Reading an antibody interface on TusB

The binder covers a mostly helical surface of TusB, the tRNA 5-methylaminomethyl-2-thiouridine synthase subunit, where hydrophobic side chains mix with charged residues and neighbouring loops. The binder is an antibody Fv. Every structure and binding outcome here is computed by a prediction model, and none is measured.

Target sequence: MLHIIKSEAGFQQAKTYLKKGDDVLFVESACYLAMSVDTTQEWQCYFLEQDMDARGLVTEGRKSLQVTDFKGFVELTERHIASTTWD

Starting binder: VH: EVQLVQSGAEVKKPGASVKVSCKASGYTFTKLGIHWVRQAPGQGLEWIGGIYILDDTTKYRQKFQGRVTMTADTSTSTVYMELSSLRSEDTAVYYCARLGLDESGRTLILALKVWGQGTLVTVSS VL: DVQVTQSPSSLSASVGDRVTITCRSSQSEDDEYLPPYISWYLHKPGKAPQLLIYEASNRASGVPDRFSGSGSGTDFTLTISSLQPEDFATYYCMQYLFMRFTFGQGTKVEIK

Computed backbone of the complex, before any changes:
């Protein structure tokens, strides 16, 4: 399943539903989670480039962070039968 | 080289507001969040809130929500903290502080590494 | 909200003593997604706080190696291996979570 996280509150709600093989896409203010999220989890996390750039978030020193553009977002939606958006 | 320089001491009456400035230099102003911390006489350090400047995102400690406003002026590289409805308990030294970067200048440190000199705010009737 | 509790609230020690200060976070013990980011500060009256330790165990630049940090989960420790005259101060731990910081109440280290 693809989880689209739009905020801190959305992430707090989504955490208990994240499973191995899921993908998580952080967008909007949820991109601030790039500062502290542990990327060694059993699910893969991605950060939307546009929203990272809008917030001045630098990810180069945090290895394993995956930043994706709109094309990459489309690819994530194609990999999963379903997606859920968390606000 | 990195510096945070704060405005001077203030004396206020209860019910007034105070606006403390924090001018940043020596780095790209919008890159790192600025936080405010205070210490009242005989008390510990207390985080008030922070501003993440590029998108103007603010986070406040709950006890200050509704009384504090943090703003940034990118043209002057200056952050402001305004505290309203002042009480005698708001007498404190107010510090601005910035998140750290590691020695490479690339990796964020989730700690307050660079501090302003402090601004004494006295609230007296 | 996260609460951060230090122990002890104060202590008396002599130059040369080994000093240990503890910090406990109320953060959920199994938050595998957001590790607790703990930092330690030294604060003297009339001066700005000084960062000593970040991310539980990393010594900040210019901090003497008698200062060390350790811990994991909810329990963290600052150790001063041999107390020096300049180390009499108040020490704070601070936790980062969700763009917010929370200070412990402080530990005053006084000369015996």
């Amino acid at each position: 399943m693809l989880h689209i996280i739009k905020s801190e509150a959305g992430f707090q709600q989504a955490k208990t539903y994240l499973k191995k093989g899921d993908d998580v896409l952080f967008v909007e203010s949820a991109c601030y989670l790039a500062m502290s999220v542990d990327t060694t989890q059993e699910w893969q996390c991605y950060f939307l480039e546009q929203d990272m750039d809008a917030r001045g978030l630098v990810t180069e020193g945090r290895k394993s962070l995956q930043v994706t553009d709109f094309k990459g977002f489309v690819e994530l939606t194609e990999r999963h039968i379903a997606s859920t958006t968390w606000d | 080289e990195v510096q945070l320089v704060q405005s001077g001491a203030e004396v206020k009456k209860p019910g007034a507001s105070v606006k403390v400035s924090c001018k940043a230099s020596g780095y790209t102003f919008t890159k790192l969040g600025i936080h405010w911390v205070r210490q009242a006489p005989g008390q510990g350090l207390e985080w008030i809130g922070g501003i993440y400047i590029l998108d103007d995102t603010t986070k406040y400690r709950q006890k200050f929500q509704g009384r504090v406003t943090m703003t940034a002026d990118t043209s002057t590289s200056t952050v402001y903290m305004e505290l309203s409805s002042l009480r005698s308990e708001d007498t404190a030294v107010y510090y601005c502080a910035r998140l750290g970067l590691d020695e490479s200048g690339r990796t964020l440190i989730l700690a307050l590494k660079v501090w302003g000199q402090g601004t004494l705010v006295t609230v007296s009737s | 909200d996260v609460q951060v509790t230090q122990s002890p609230s104060s202590l008396s020690a002599s130059v040369g003593d080994r000093v240990t200060i503890t910090c406990r976070s109320s953060q959920s013990e199994d938050d595998e997604y957001l590790p607790p980011y703990i930092s330690w500060y030294l604060h003297k009256p009339g001066k700005a706080p000084q960062l000593l330790i970040y991310e539980a165990s990393n010594r900040a630049s210019g901090v003497p190696d008698r200062f060390s940090g350790s811990g994991s989960g909810t329990d963290f420790t600052l150790t001063i291996s041999s107390l020096q005259p300049e180390d009499f101060a108040t020490y704070y731990c601070m936790q980062y979570l969700f763009m917010r910081f929370t200070f412990g109440q402080g530990t005053k280290v006084e000369i015996k």

Binder residues are marked HC (heavy chain) or LC (light chain) and numbered sequentially along each chain; unmarked residues belong to the target. Each mutant is made from, and compared with, the best design so far, called the reference.

Does LC P35I weaken or strengthen binding? Prediction: It strengthens it, and this mutant becomes the reference. In CDR-L1, isoleucine keeps proline's contact with target Asp38 and adds a backbone hydrogen bond to Ser36, plausibly because it has the amide hydrogen that proline lacks. Elsewhere, HC Lys31 gains contacts with Asp53, Ala54 and Arg55, while HC Asp55 leaves Tyr32.

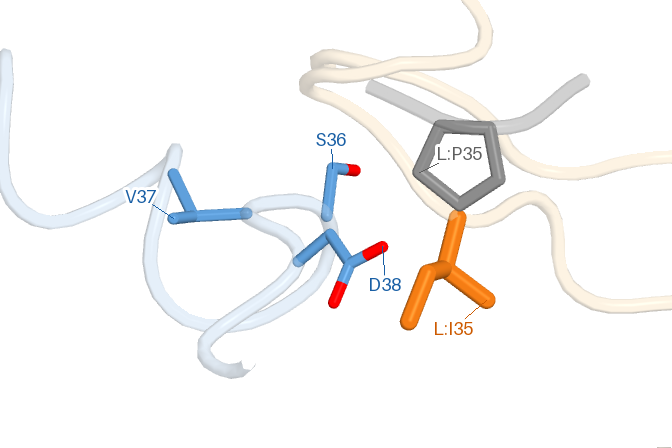
LC P35I beside target Ser36, Val37 and Asp38, with the old side chain gray, the new one orange and target residues blue. Dashes in these pictures mark polar contacts in a single prediction; the text follows the consensus of the predictions, so the two can differ.

What happens to binding with HC D55Y + HC R106Y + LC M99S? Prediction: It likely falls sharply. The original residues form salt bridges to target Arg55 and Glu60 and rest against Tyr32, respectively. The mutant cannot be placed reliably, so its contacts are unknown.

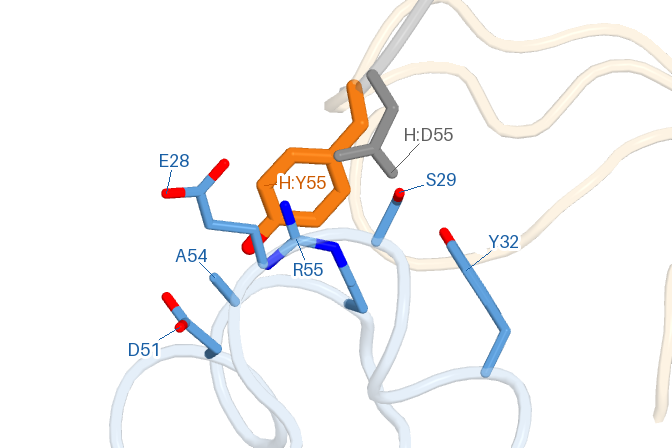
HC D55Y, overlaid on the reference pose, near target Ser29, Tyr32 and Arg55.

Is HC D55K + LC E32N + LC I35Y a favourable change? Prediction: No, strongly unfavourable. HC Lys55 still touches target Arg55, but like charges replace a salt bridge, a plausible cost. LC Asn32 loses the backbone hydrogen bond to Gln41, while LC Tyr35 keeps isoleucine's contacts. Their separate effects are unknown.

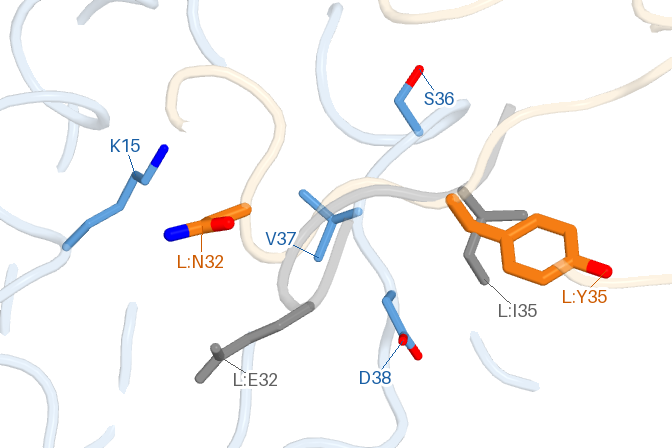
LC I35Y + LC E32N with target Lys15, Ser36 and Asp38.

Is LC D30N worth making? Prediction: Probably not; binding is expected to fall. This CDR-L1 aspartate forms a salt bridge with target Lys15. Asparagine, similar in size but neutral, holds no lasting contact, which suggests that the charge pairing helps.

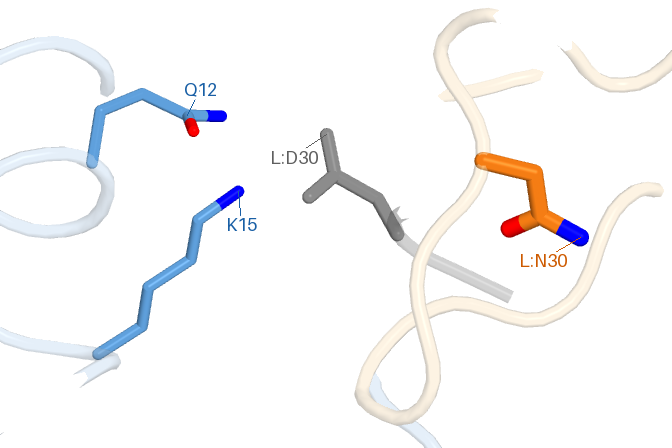
LC D30N with target Gln12 and Lys15.

Does HC L108G + LC E55G + LC R100I reduce binding? Prediction: Yes, greatly. In the reference, HC Leu108 lies against target Met35 and bonds through its backbone to Val58 and Arg62. LC Glu55 pairs with Arg62, and LC Arg100 with Glu8. Removing a hydrophobic side chain and both charges may be too much, but no dependable bound structure emerges.

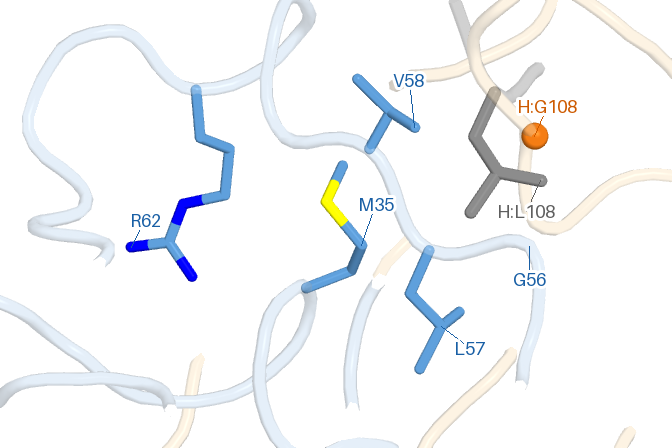
HC L108G with target Met35, Val58 and Arg62.

Could HC L110H weaken the interaction? Prediction: Yes, likely by a large margin. This CDR-H3 leucine sits against target Met35 and Arg62, whereas histidine finds no stable partner. Nearby loop contacts rearrange, and HC Lys31 loses Asp53, Ala54 and Arg55. A polar ring probably suits this hydrophobic spot poorly.

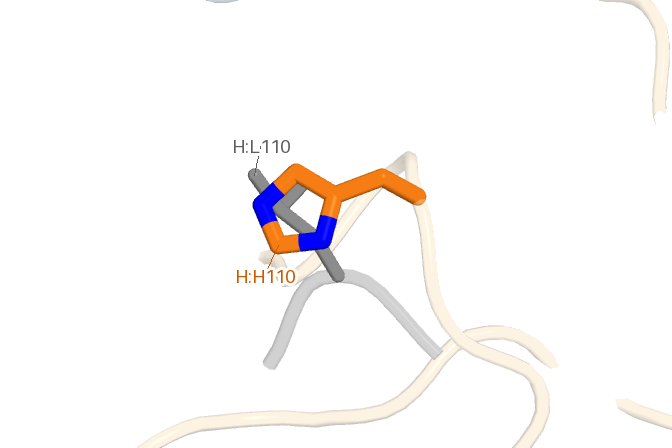
HC L110H, with the reference binder overlaid on the mutant's pose.

Does HC K31N weaken or strengthen binding? Prediction: It weakens it. The CDR-H1 lysine hydrogen bonds to the backbone of target Asp53 and runs along Ala54, Arg55 and Gly56. Asparagine retains only Gly56, probably because it lacks the reach.

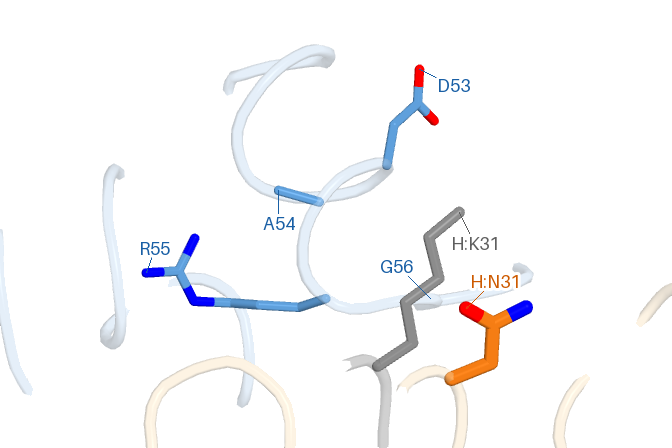
HC K31N with target Asp53, Ala54, Arg55 and Gly56.

What happens to binding with LC D30E? Prediction: It likely goes down. The charge remains, yet the salt bridge to target Lys15 gives way to backbone hydrogen bonds with Gln12 and Lys15, and LC Leu34 loses Val37. Side-chain length therefore seems to matter alongside charge.

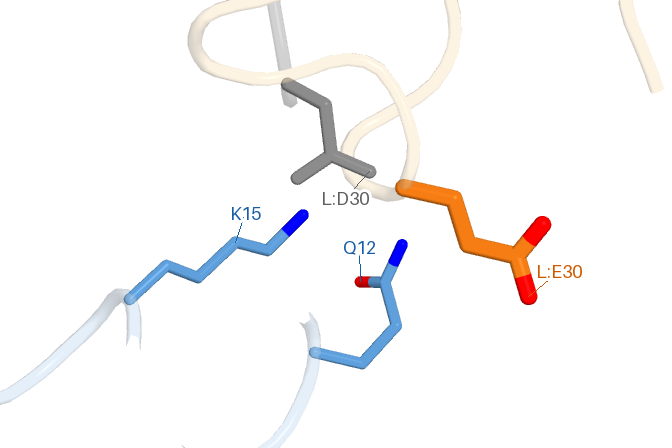
LC D30E near target Gln12 and Lys15, with the reference binder overlaid on the mutant's pose.

Is LC D30E + LC Y96L + LC F98G a favourable change? Prediction: Yes, and all three pass into the reference. LC Glu30 again trades its salt bridge for backbone bonds. In CDR-L3, LC Leu96 keeps tyrosine's contact with target Met35, while LC Gly98 gives up packing against Glu8 and Leu33 but retains the backbone bond to Ser36. Since LC D30E alone does worse, the gain presumably involves one or both smaller CDR-L3 residues, perhaps by relieving crowding.

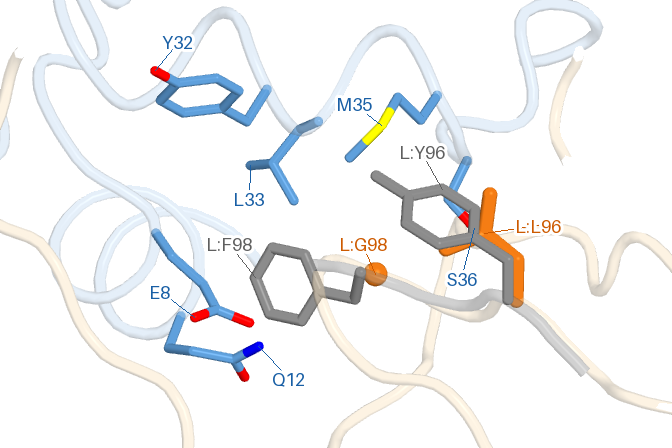
LC F98G + LC Y96L with target Glu8, Leu33, Met35 and Ser36.

Is HC D55L + HC R106W + LC I35K worth making? Prediction: Probably not; a steep fall in binding is expected. The substitutions remove the salt-bridge partners of target Arg55 and Glu60 and put a charge where isoleucine meets Asp38. The modelled complex is too uncertain to show what replaces those contacts.

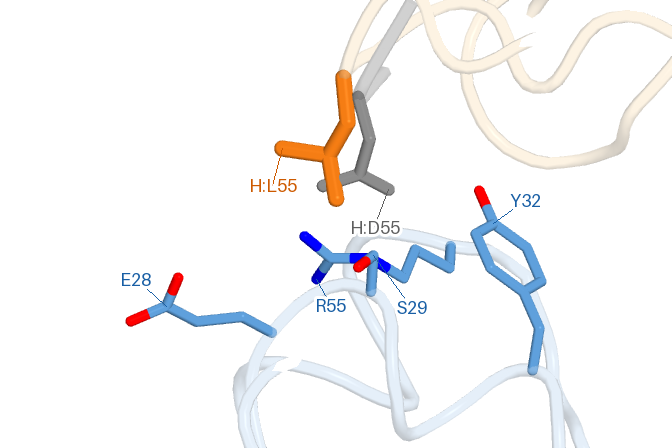
HC D55L, overlaid on the reference pose, near target Ser29, Tyr32 and Arg55.

Does HC T57I reduce binding? Prediction: No, it increases it, making this mutant the reference. Both residues only graze target Ser29 from CDR-H2. Elsewhere, HC Thr107 gains contact with Gly61 and LC Ile35 loses a hydrogen bond to Ser36. The contacts do not clearly explain the gain.

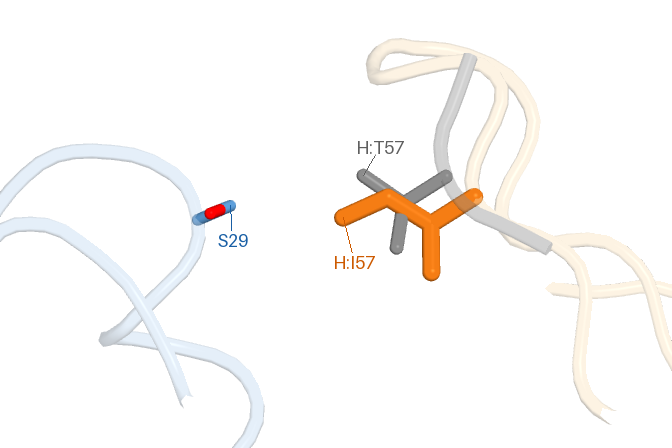
HC T57I with target Ser29.

Could HC I57T + HC R106M + LC G98Q weaken the interaction? Prediction: Yes, it likely does. HC Met106 keeps arginine's contacts with target Glu60, LC Gln98 adds a hydrogen bond and packing with Glu8, and HC Thr57 has no persistent contact. Undoing the favourable HC T57I may contribute to the loss.

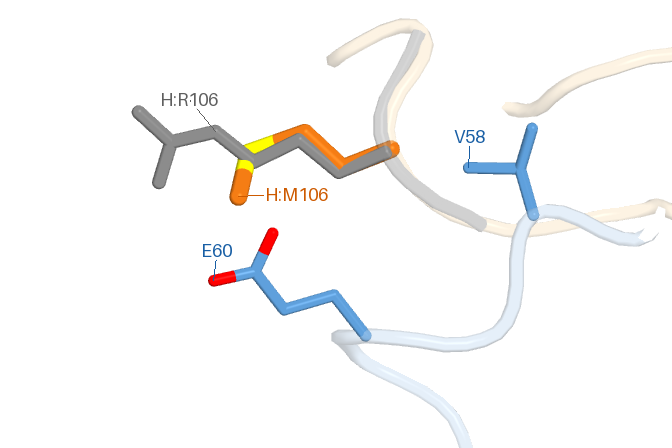
HC R106M with target Val58 and Glu60.

Does HC R106W weaken or strengthen binding? Prediction: Neither; it is about steady, and the reference stays. Like arginine, tryptophan in this CDR-H3 position leans on target Glu60 and pairs with its backbone, a bond that needs no particular side chain. This tolerance points toward HC D55L or LC I35K in the earlier mutant that includes all three.

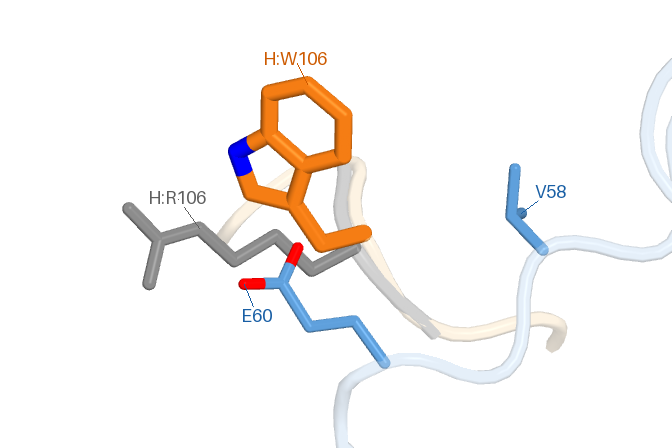
HC R106W with target Val58 and Glu60.

What happens to binding with HC L108V + LC E30S + LC G98S? Prediction: It likely stays put, and the reference is unchanged. All three positions keep their backbone hydrogen bonds. HC Val108 adds packing with target Leu57 and Val58, and LC Ser98 bonds to Glu8, without evident net benefit.

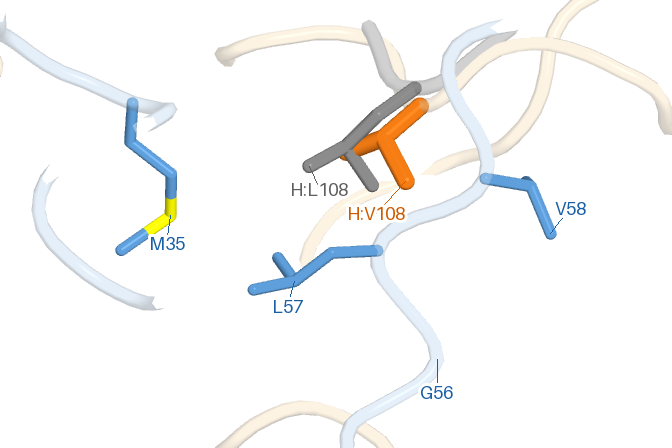
HC L108V with target Met35, Leu57 and Val58.

Is HC I53D a favourable change? Prediction: No, unfavourable. This CDR-H2 isoleucine only brushes target Tyr32, and aspartate makes no consistent contact. Neighbouring HC Tyr52 loses Met35, so isoleucine may help by holding the loop in shape.

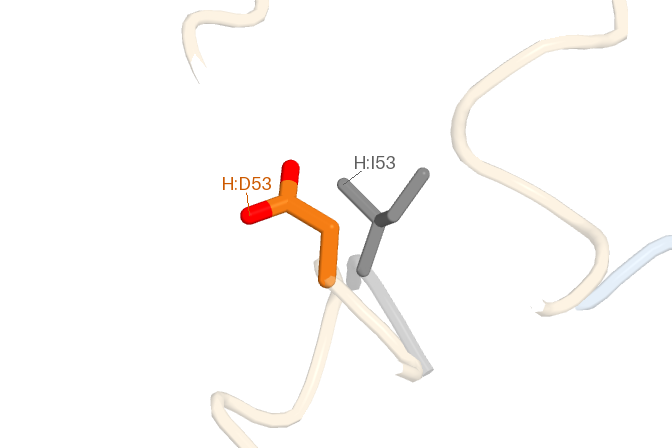
Close-up of HC I53D.

Is HC G33P + HC I53P + LC G98L worth making? Prediction: Probably not; binding is expected to drop. Neither proline engages the target, and the residues they replace scarcely do. LC Leu98 adds contact with Glu8, but HC Tyr52 again loses Met35. The prolines may distort their loops, though no single cause is isolated.

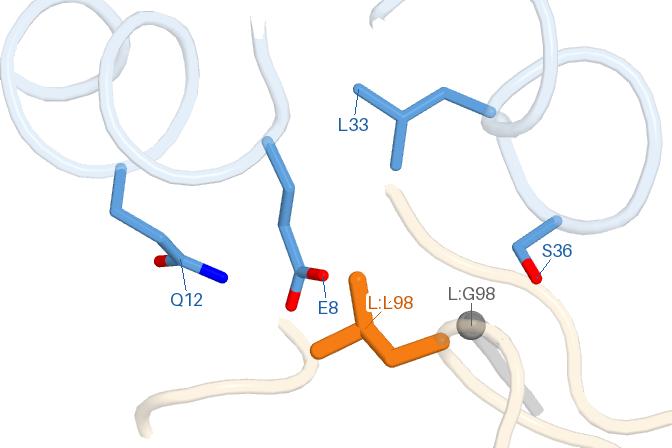
LC G98L with target Glu8, Gln12, Leu33 and Ser36.

The best design overall carries HC T57I + LC D30E + LC P35I + LC Y96L + LC F98G and is predicted to bind far better than the start, with a confidently modelled interface.

Final binder: VH: EVQLVQSGAEVKKPGASVKVSCKASGYTFTKLGIHWVRQAPGQGLEWIGGIYILDDITKYRQKFQGRVTMTADTSTSTVYMELSSLRSEDTAVYYCARLGLDESGRTLILALKVWGQGTLVTVSS VL: DVQVTQSPSSLSASVGDRVTITCRSSQSEEDEYLIPYISWYLHKPGKAPQLLIYEASNRASGVPDRFSGSGSGTDFTLTISSLQPEDFATYYCMQLLGMRFTFGQGTKVEIK

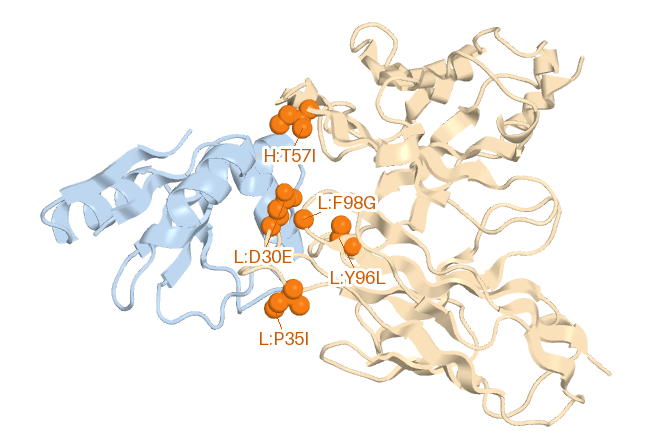
The final complex, with the target pale blue, the binder pale orange and side chains that differ from the start as orange spheres.

For this target, the predictions favour backbone pairing supported by hydrophobic packing. LC Tyr33 pairs with Asp38 while its ring lies among Phe11, Leu18 and Trp43. LC Ile35, preferred over proline, pairs with Ser36, and CDR-H3 pairs with Val58 and Glu60. Around target Tyr32 and Met35, the best design keeps aromatic HC Tyr52 and nonpolar HC Leu110 and LC Met99. Isoleucine is favoured at HC 53 and HC 57 despite little direct contact.

The predictions also favour a long lysine at HC 31 and retaining complementary charges: HC Asp55 for target Arg55, LC Glu55 for Arg62 and HC Lys59 for Glu8, although none of these salt bridges is tested alone. Smaller residues at LC 96 and LC 98 are favoured together with LC Glu30, and HC 106 tolerates tryptophan.

The changes to avoid are histidine at HC 110, asparagine at HC 31, aspartate at HC 53, an isolated swap of LC Asp30 to asparagine or glutamate, and removal of several salt-bridge partners at once. Extra contacts alone do not ensure better predicted binding.